Client: This site on serine acetyltransferase offers hydrophobic side chains, exposed backbone and a few charges. How can a nanobody cover the greasy parts while satisfying the polar ones?

Target: MGGYWFARIFELLNYIIYSNHIPADIQIGENTSFEHHGLGCVVHSKVTIGANCKIFQNVTIGAKWPEGSKIDGVPQIGNNVQIGCGAVIIGNITIGDNVYIGANAVVLKDVPDNSIAIGVPAEIKARRVASN

Starting nanobody: EVQLVESGGGLVQAGGSLRLSCAASGFTVSKSIMTWYRQAPGKEREWVAAIKRGGNIFYADSVKGRFTISRDNSKNTVYLQMNSLKPEDTAVYYCNVLYILGGAYAYEYWGQGTQVTVSS

Here is the predicted structure of the unmutated complex.
């Protein structure tokens, strides 16, 4: 059975109904959700997203051309990551665990674990965690 | 073909003003993320000001209140108005574009740079 063909049809239906491109075969961890039905999201097929992430609308996660054509040329997203609406995450970069990506942020470099990335281009700051 | 041509640099006394221009061709600035960067001798390149596709504007803390980024969509040009210039603003200023095409691909282009020198 050609599961590949069913995935392509599902992608087309998502594009028509929700105006997004989220590949059906993308590696996404447990309990990760695209909020608002993934409206306006565009995600490269080679991107990996960990568990317990929340991805808001109009997010772009993709390669940087011309150098983003290799197996490690797209973002890899860790666990417990929240990606604010309109954020752009581009290139061969790693987003760590427990990261907050601010709305409209443009992330062009690695974001360490337990960090906040805000701005255009994004500025990286340590995430403020609740005391003990 | 994508081209970014910076102009407007030069020598100015501290406290003075300069206006940088970035004329773009081969893409539409209003549909792109446009960023001014600068690089002083012996230092890493740093961002200065950016304007996103939706018109949102961002400034580095070091230039807030002194620099203004703007764009003129009819001329496909982005500007950086630099007021109250200080010697530490001396650098080569670069125009940068990040534009995103379908399929989650982004293209990044840099201009050639324009020298700004602020004398005391």
């Amino acid at each position: 059975m050609g599961g590949y063909w069913f995935a392509r049809i599902f992608e087309l239906l998502n594009y028509i109904i929700y105006s997004n491109h989220i590949p059906a075969d993308i590696q996404i961890g447990e309990n990760t959700s695209f909020e608002h039905h993934g409206l306006g999201c565009v995600v490269h097929s080679k991107v990996t997203i960990g568990a317990n992430c929340k991805i808001f609308q109009n997010v772009t996660i993709g390669a940087k051309w011309p150098e983003g054509s290799k197996i490690d040329g797209v973002p890899q997203i860790g666990n417990n990551v929240q990606i604010g609406c309109g954020a752009v995450i581009i290139g061969n970069i790693t987003i760590g665990d427990n990261v907050y990506i601010g709305a409209n942020a443009v992330v062009l470099k690695d974001v360490p674990d337990n960090s906040i990335a805000i701005g255009v281009p994004a500025e990286i700051k340590a995430r403020r965690v609740a005391s003990n | 073909e994508v081209q970014l041509v910076e102009s407007g640099g030069g020598l100015v006394q501290a406290g003075g003003s300069l206006r940088l221009s970035c004329a773009a061709s081969g893409f539409t600035v209003s549909k792109s993320i446009m960023t001014w960067y600068r690089q002083a001798p012996g230092k890493e390149r740093e961002w200065v000001a950016a304007i996103k596709r939706g018109g949102n504007i961002f400034y580095a803390d070091s230039v807030k209140g002194r620099f203004t980024i703007s764009r003129d969509n009819s001329k496909n040009t982005v500007y950086l108005q630099m007021n109250s210039l200080k010697p530490e603003d001396t650098a080569v200023y670069y125009c940068n574009v990040l534009y995103i095409l379908g399929g989650a691909y982004a293209y990044e282009y840099w201009g050639q740079g324009t020298q700004v020198t602020v004398s005391s």

Consultant: Everything I describe, structure or outcome, is a computed prediction and not an assay result. Numbering runs sequentially along each chain, with no antibody scheme. At the start, the binder's CDR3 pairs with the backbone of target A63 and W65, and its E108 forms a salt bridge with target K64. CDR1, CDR2 and framework W47 cover target V106, V120 and P121.

Client: What does L98F do in CDR3?

Consultant: It comes out behind in the prediction. Leucine only grazes target V106 and L108, while phenylalanine rests against target K64 and L108. The extra contact brings no benefit, perhaps because the rigid ring fits awkwardly.

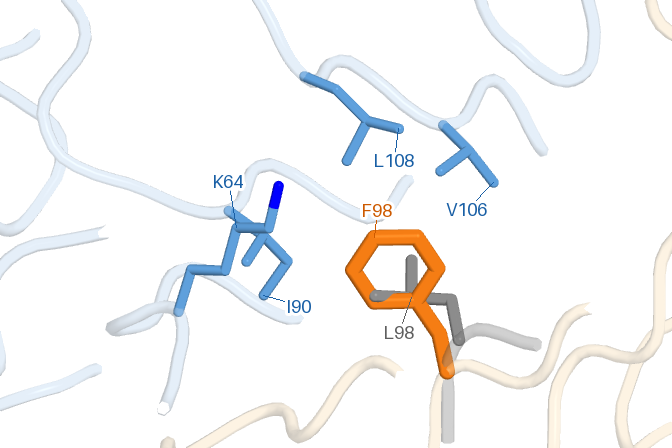
L98F near target K64, I90, V106 and L108, with the old side chain gray, the new one orange and target residues blue. Only one of the repeated predictions is pictured each time, with dashes for its possible hydrogen bonds; only those that persist from model to model count as bonds in the text.

Client: And A104E, in the same loop?

Consultant: The prediction puts it behind. Glutamate keeps alanine's backbone hydrogen bond to target A63 and its contact with H44, but loses target V42 and V43. Although binder Y105 gains contact with target W65, a charge probably suits those valines less than a methyl does.

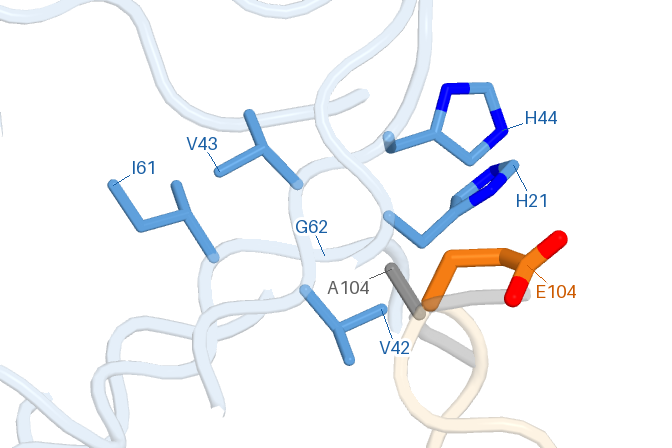
A104E beside target V42, V43 and H44.

Client: What about Y107W, also in CDR3?

Consultant: The two come out level. Either ring lies against target W65, which binder Y105 now reaches too, so the larger aromatic seems to add little.

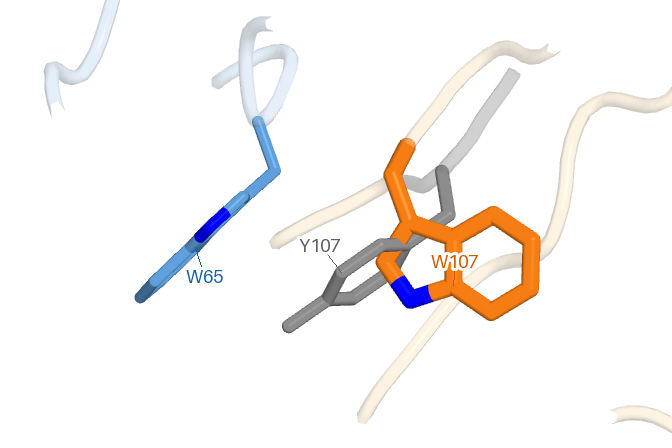
Y107W with target W65.

Client: How does K52D fare in CDR2?

Consultant: It comes out far ahead and becomes the current lead. Lysine hydrogen-bonds to the backbone of target G86 and N104 and leans on N104, V106 and V120. Aspartate holds no lasting contact, while binder W47 gains one with target E123. Fitting a long, charged chain beside those valines may cost more than its hydrogen bonds repay.

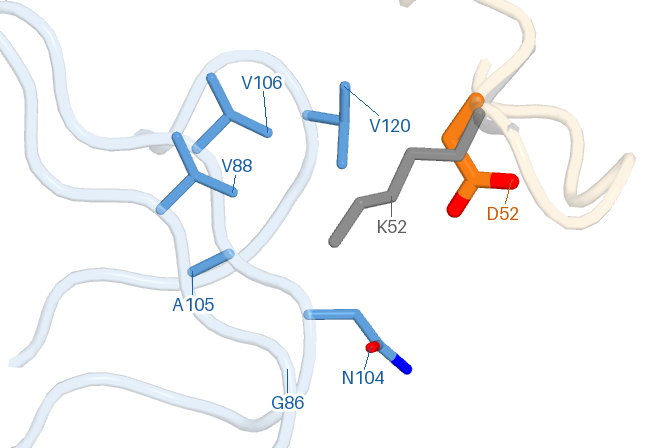
K52D near target G86, N104, V106 and V120.

Client: With D52 carried forward, what does L98V do?

Consultant: That falls far behind. Valine sits against target L108, whereas leucine brushes both V106 and L108. The contacts don't explain so large a drop, though valine's shorter, branched shape may matter.

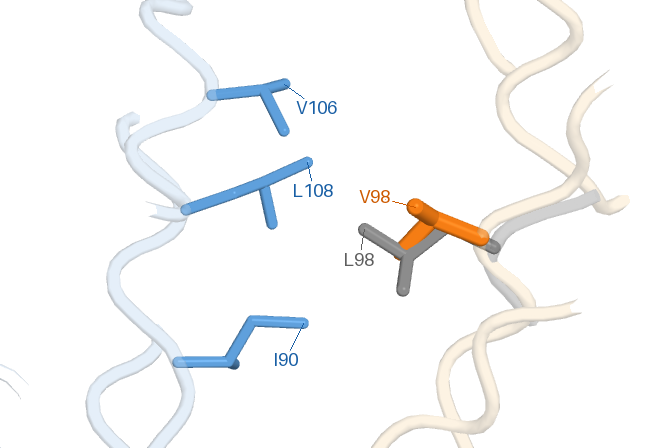
L98V near target I90, V106 and L108.

Client: And F58I in CDR2?

Consultant: It trails the current lead by a long way. Phenylalanine covers target G119 and V120, but with isoleucine the binder cannot be placed reliably. A flat ring plausibly suits the exposed surface at a glycine better than a branched chain.

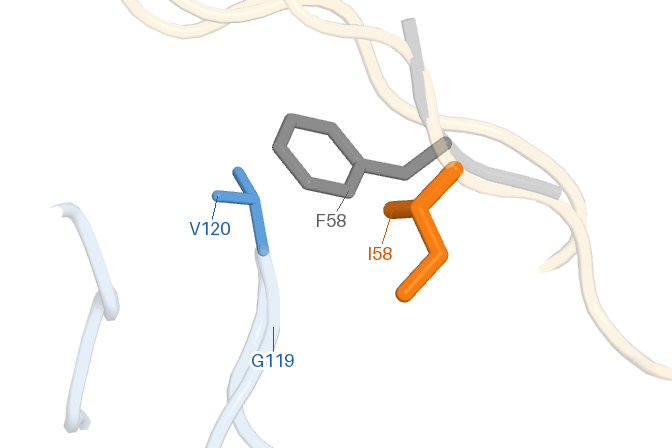
F58I beside target G119 and V120.

Client: What happens with A50Y, also in CDR2?

Consultant: The prediction places it far behind. Alanine nestles against target V120, and tyrosine leaves the docking uncertain. There is probably too little room for a ring.

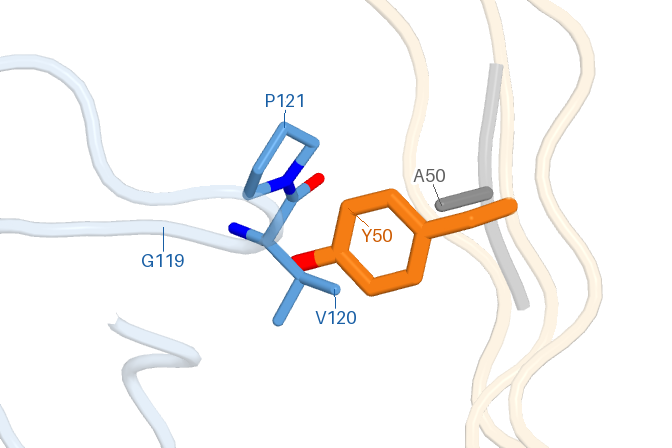
A50Y near target G119, V120 and P121.

Client: How about A106R in CDR3?

Consultant: This comes out far behind. Alanine's backbone hydrogen-bonds to target A63 and W65, and the residue touches target I90. Arginine yields no trustworthy arrangement, so I can only infer that its bulk and charge disrupt that close pairing.

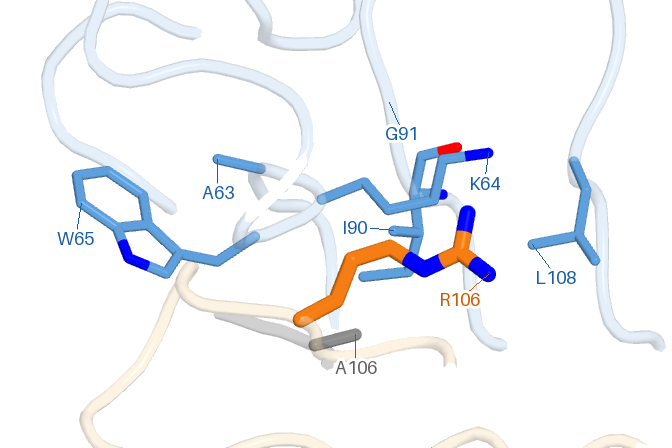
A106R, laid onto the earlier design's pose, near target A63, K64, W65 and I90.

Client: And G103E in that loop?

Consultant: It is about even, so the current lead stays. Glycine skims target V42 and H44, and glutamate skims only V42. The position seems peripheral enough to leave a charge in water.

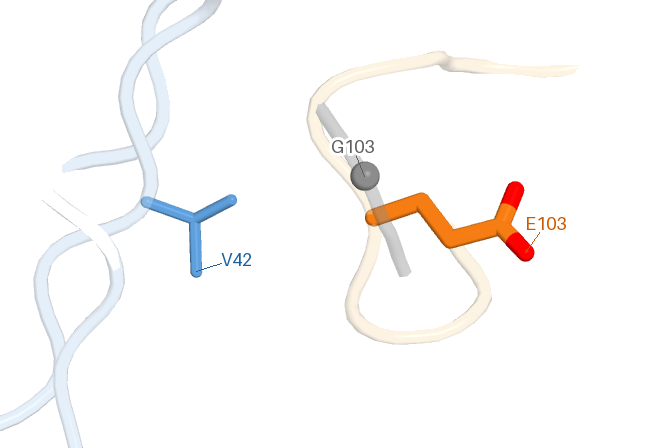
G103E with target V42.

Client: What does L98P do?

Consultant: It lands far behind. Leucine's light contact with target V106 and L108 gives way to an unresolved binding mode. Proline lacks a backbone NH and may distort the base of CDR3. Since phenylalanine and valine also lose, leucine's particular shape seems to matter.

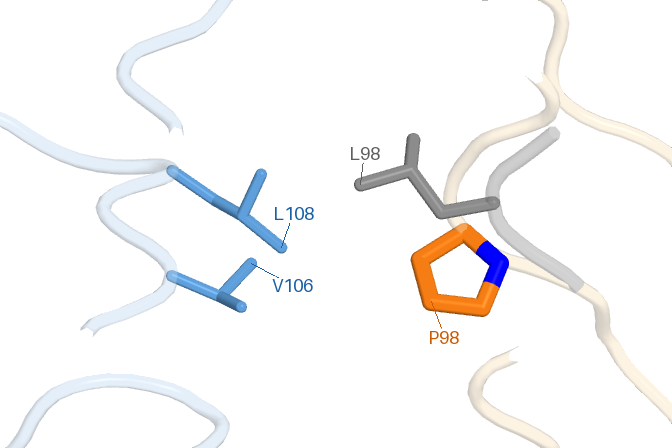
L98P near target V106 and L108.

Client: What about R53Y in CDR2?

Consultant: The current lead stays far ahead of it. Arginine just reaches target V88, while tyrosine makes no persistent contact, though binder Y109 picks up target E67. Those small shifts don't account for the loss.

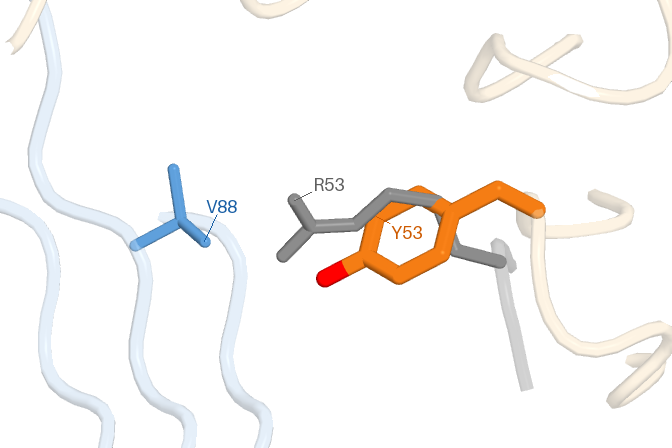
R53Y with target V88.

Client: And I33T in CDR1?

Consultant: Threonine comes out well behind, by a large margin. Isoleucine presses against target V106, but threonine merely grazes V106 and V120. A smaller side chain bearing a hydroxyl probably covers this hydrophobic patch poorly.

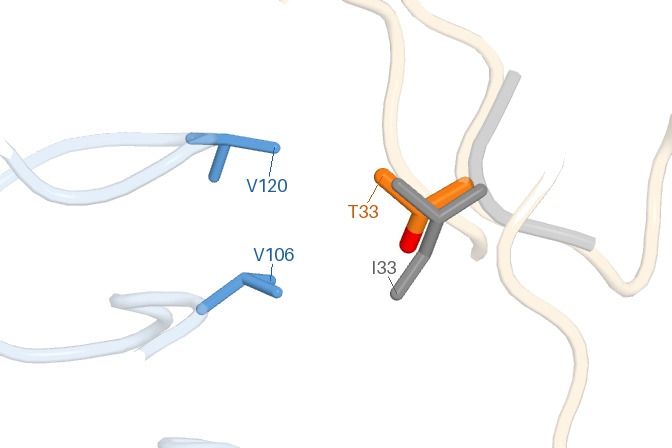
I33T near target V106 and V120.

Client: How does Y105G fare in CDR3?

Consultant: It comes out ahead and becomes the current lead. Tyrosine hydrogen-bonds to target H44 and lies against H44 and A63, whereas glycine only brushes target G62, A63 and W65. Binder L98 gains contact with target I90, while binder A104 loses target V42. Removing the ring may let the loop settle more comfortably.

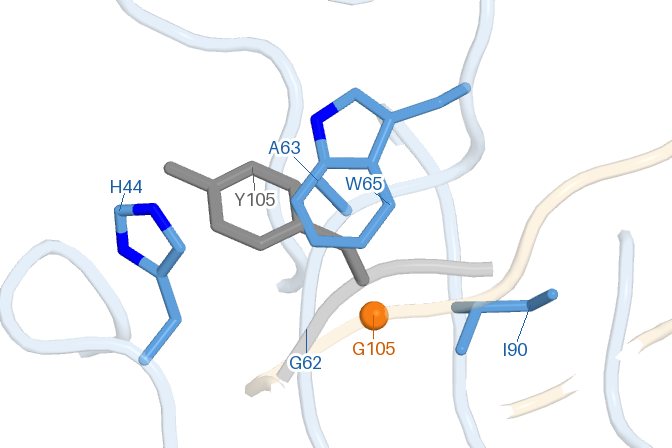
Y105G among target H44, G62, A63, W65 and I90.

Client: On the K52D/Y105G design, what does D52Y do?

Consultant: It drops far behind. Aspartate lightly touches target N104 and V120 in the current lead, and tyrosine leaves no dependable placement. Aspartate beats both lysine and tyrosine, which suggests that shortness, negative charge or both help here.

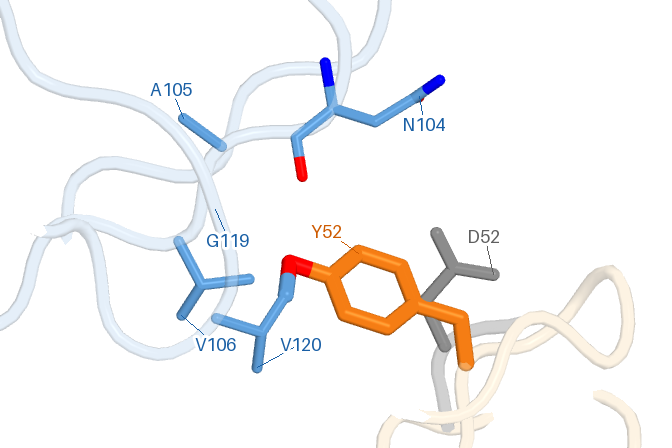
D52Y near target N104, V106 and V120.

Client: And G103L in CDR3?

Consultant: The prediction is essentially unchanged, and glycine stays. Both residues skim target V42, and leucine also skims target T60, while binder A104 loses target V43. As with glutamate, the side chain seems too peripheral to matter.

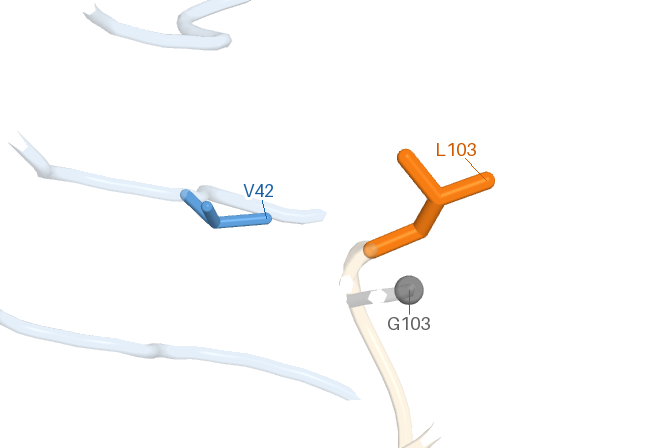
G103L with target V42.

Client: What about R53P in CDR2?

Consultant: Proline comes out far behind. Arginine's faint contacts with target G86 and V88 disappear, and binder L98 loses target I90. As tyrosine also fares badly, arginine may help through its charge or by shaping the loop, but the contacts don't settle it.

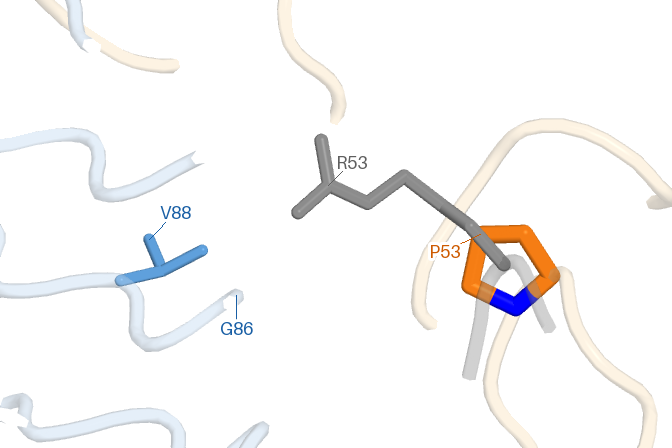
R53P near target G86 and V88.

Client: Does Y107W behave differently with D52 and G105 present?

Consultant: It again comes out level. Both aromatics rest on target W65, so the extra ring area apparently offers nothing, and tyrosine stays.

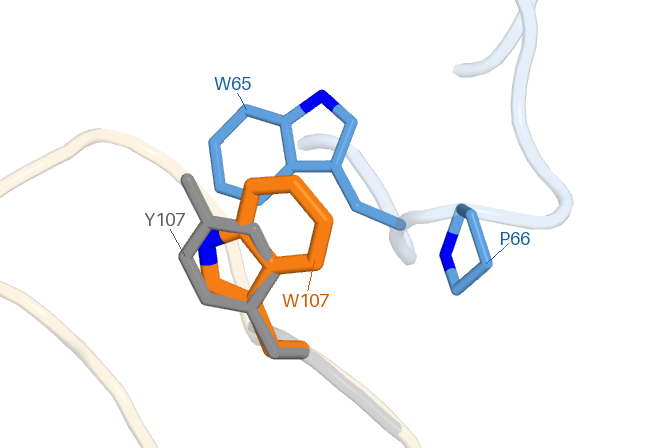
Y107W near target W65 and P66.

Client: Which design is best overall?

Consultant: K52D/Y105G comes out far ahead of the start in the prediction, with moderate confidence in its modelled interface.

Final nanobody: EVQLVESGGGLVQAGGSLRLSCAASGFTVSKSIMTWYRQAPGKEREWVAAIDRGGNIFYADSVKGRFTISRDNSKNTVYLQMNSLKPEDTAVYYCNVLYILGGAGAYEYWGQGTQVTVSS

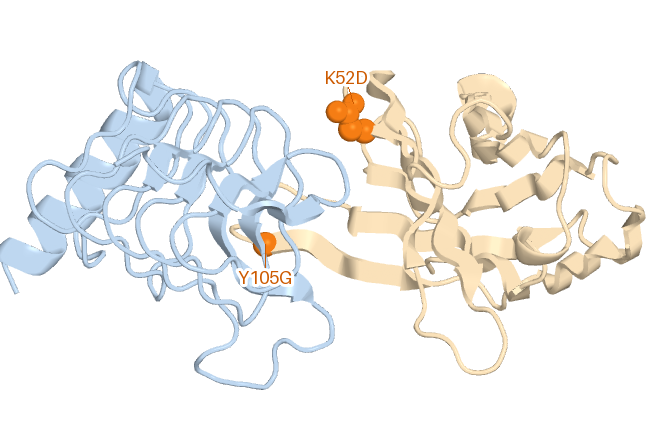
The whole final complex, with the target pale blue, the binder pale orange and the K52D/Y105G positions shown as orange spheres.

Client: So what does this target want from a binder?

Consultant: The predictions favor backbone pairing flanked by snug hydrophobic contacts. Binder A104 and A106 pair with target A63 and W65, and both do better as alanine than with the larger, charged residues tried. Binder 107 offers an aromatic to target W65, with tyrosine or tryptophan serving equally. Binder E108, never mutated, supplies the salt bridge to target K64.

For the hydrophobic surface, they favor binder I33 on target V106, a small A50 and an aromatic F58 at target V120, and L98 against target I90 and L108. Binder T35 and W47, also never mutated, cover target P121. Aspartate is preferred at binder 52, glycine at 105 and arginine at 53, while 103 is tolerant.

The predictions argue against bulk at binder 50, 52 and 106, polarity at 33, and proline at 53 or 98. Nor do they reward contacts for their own sake, since both mutations carried forward give up hydrogen bonds to the target.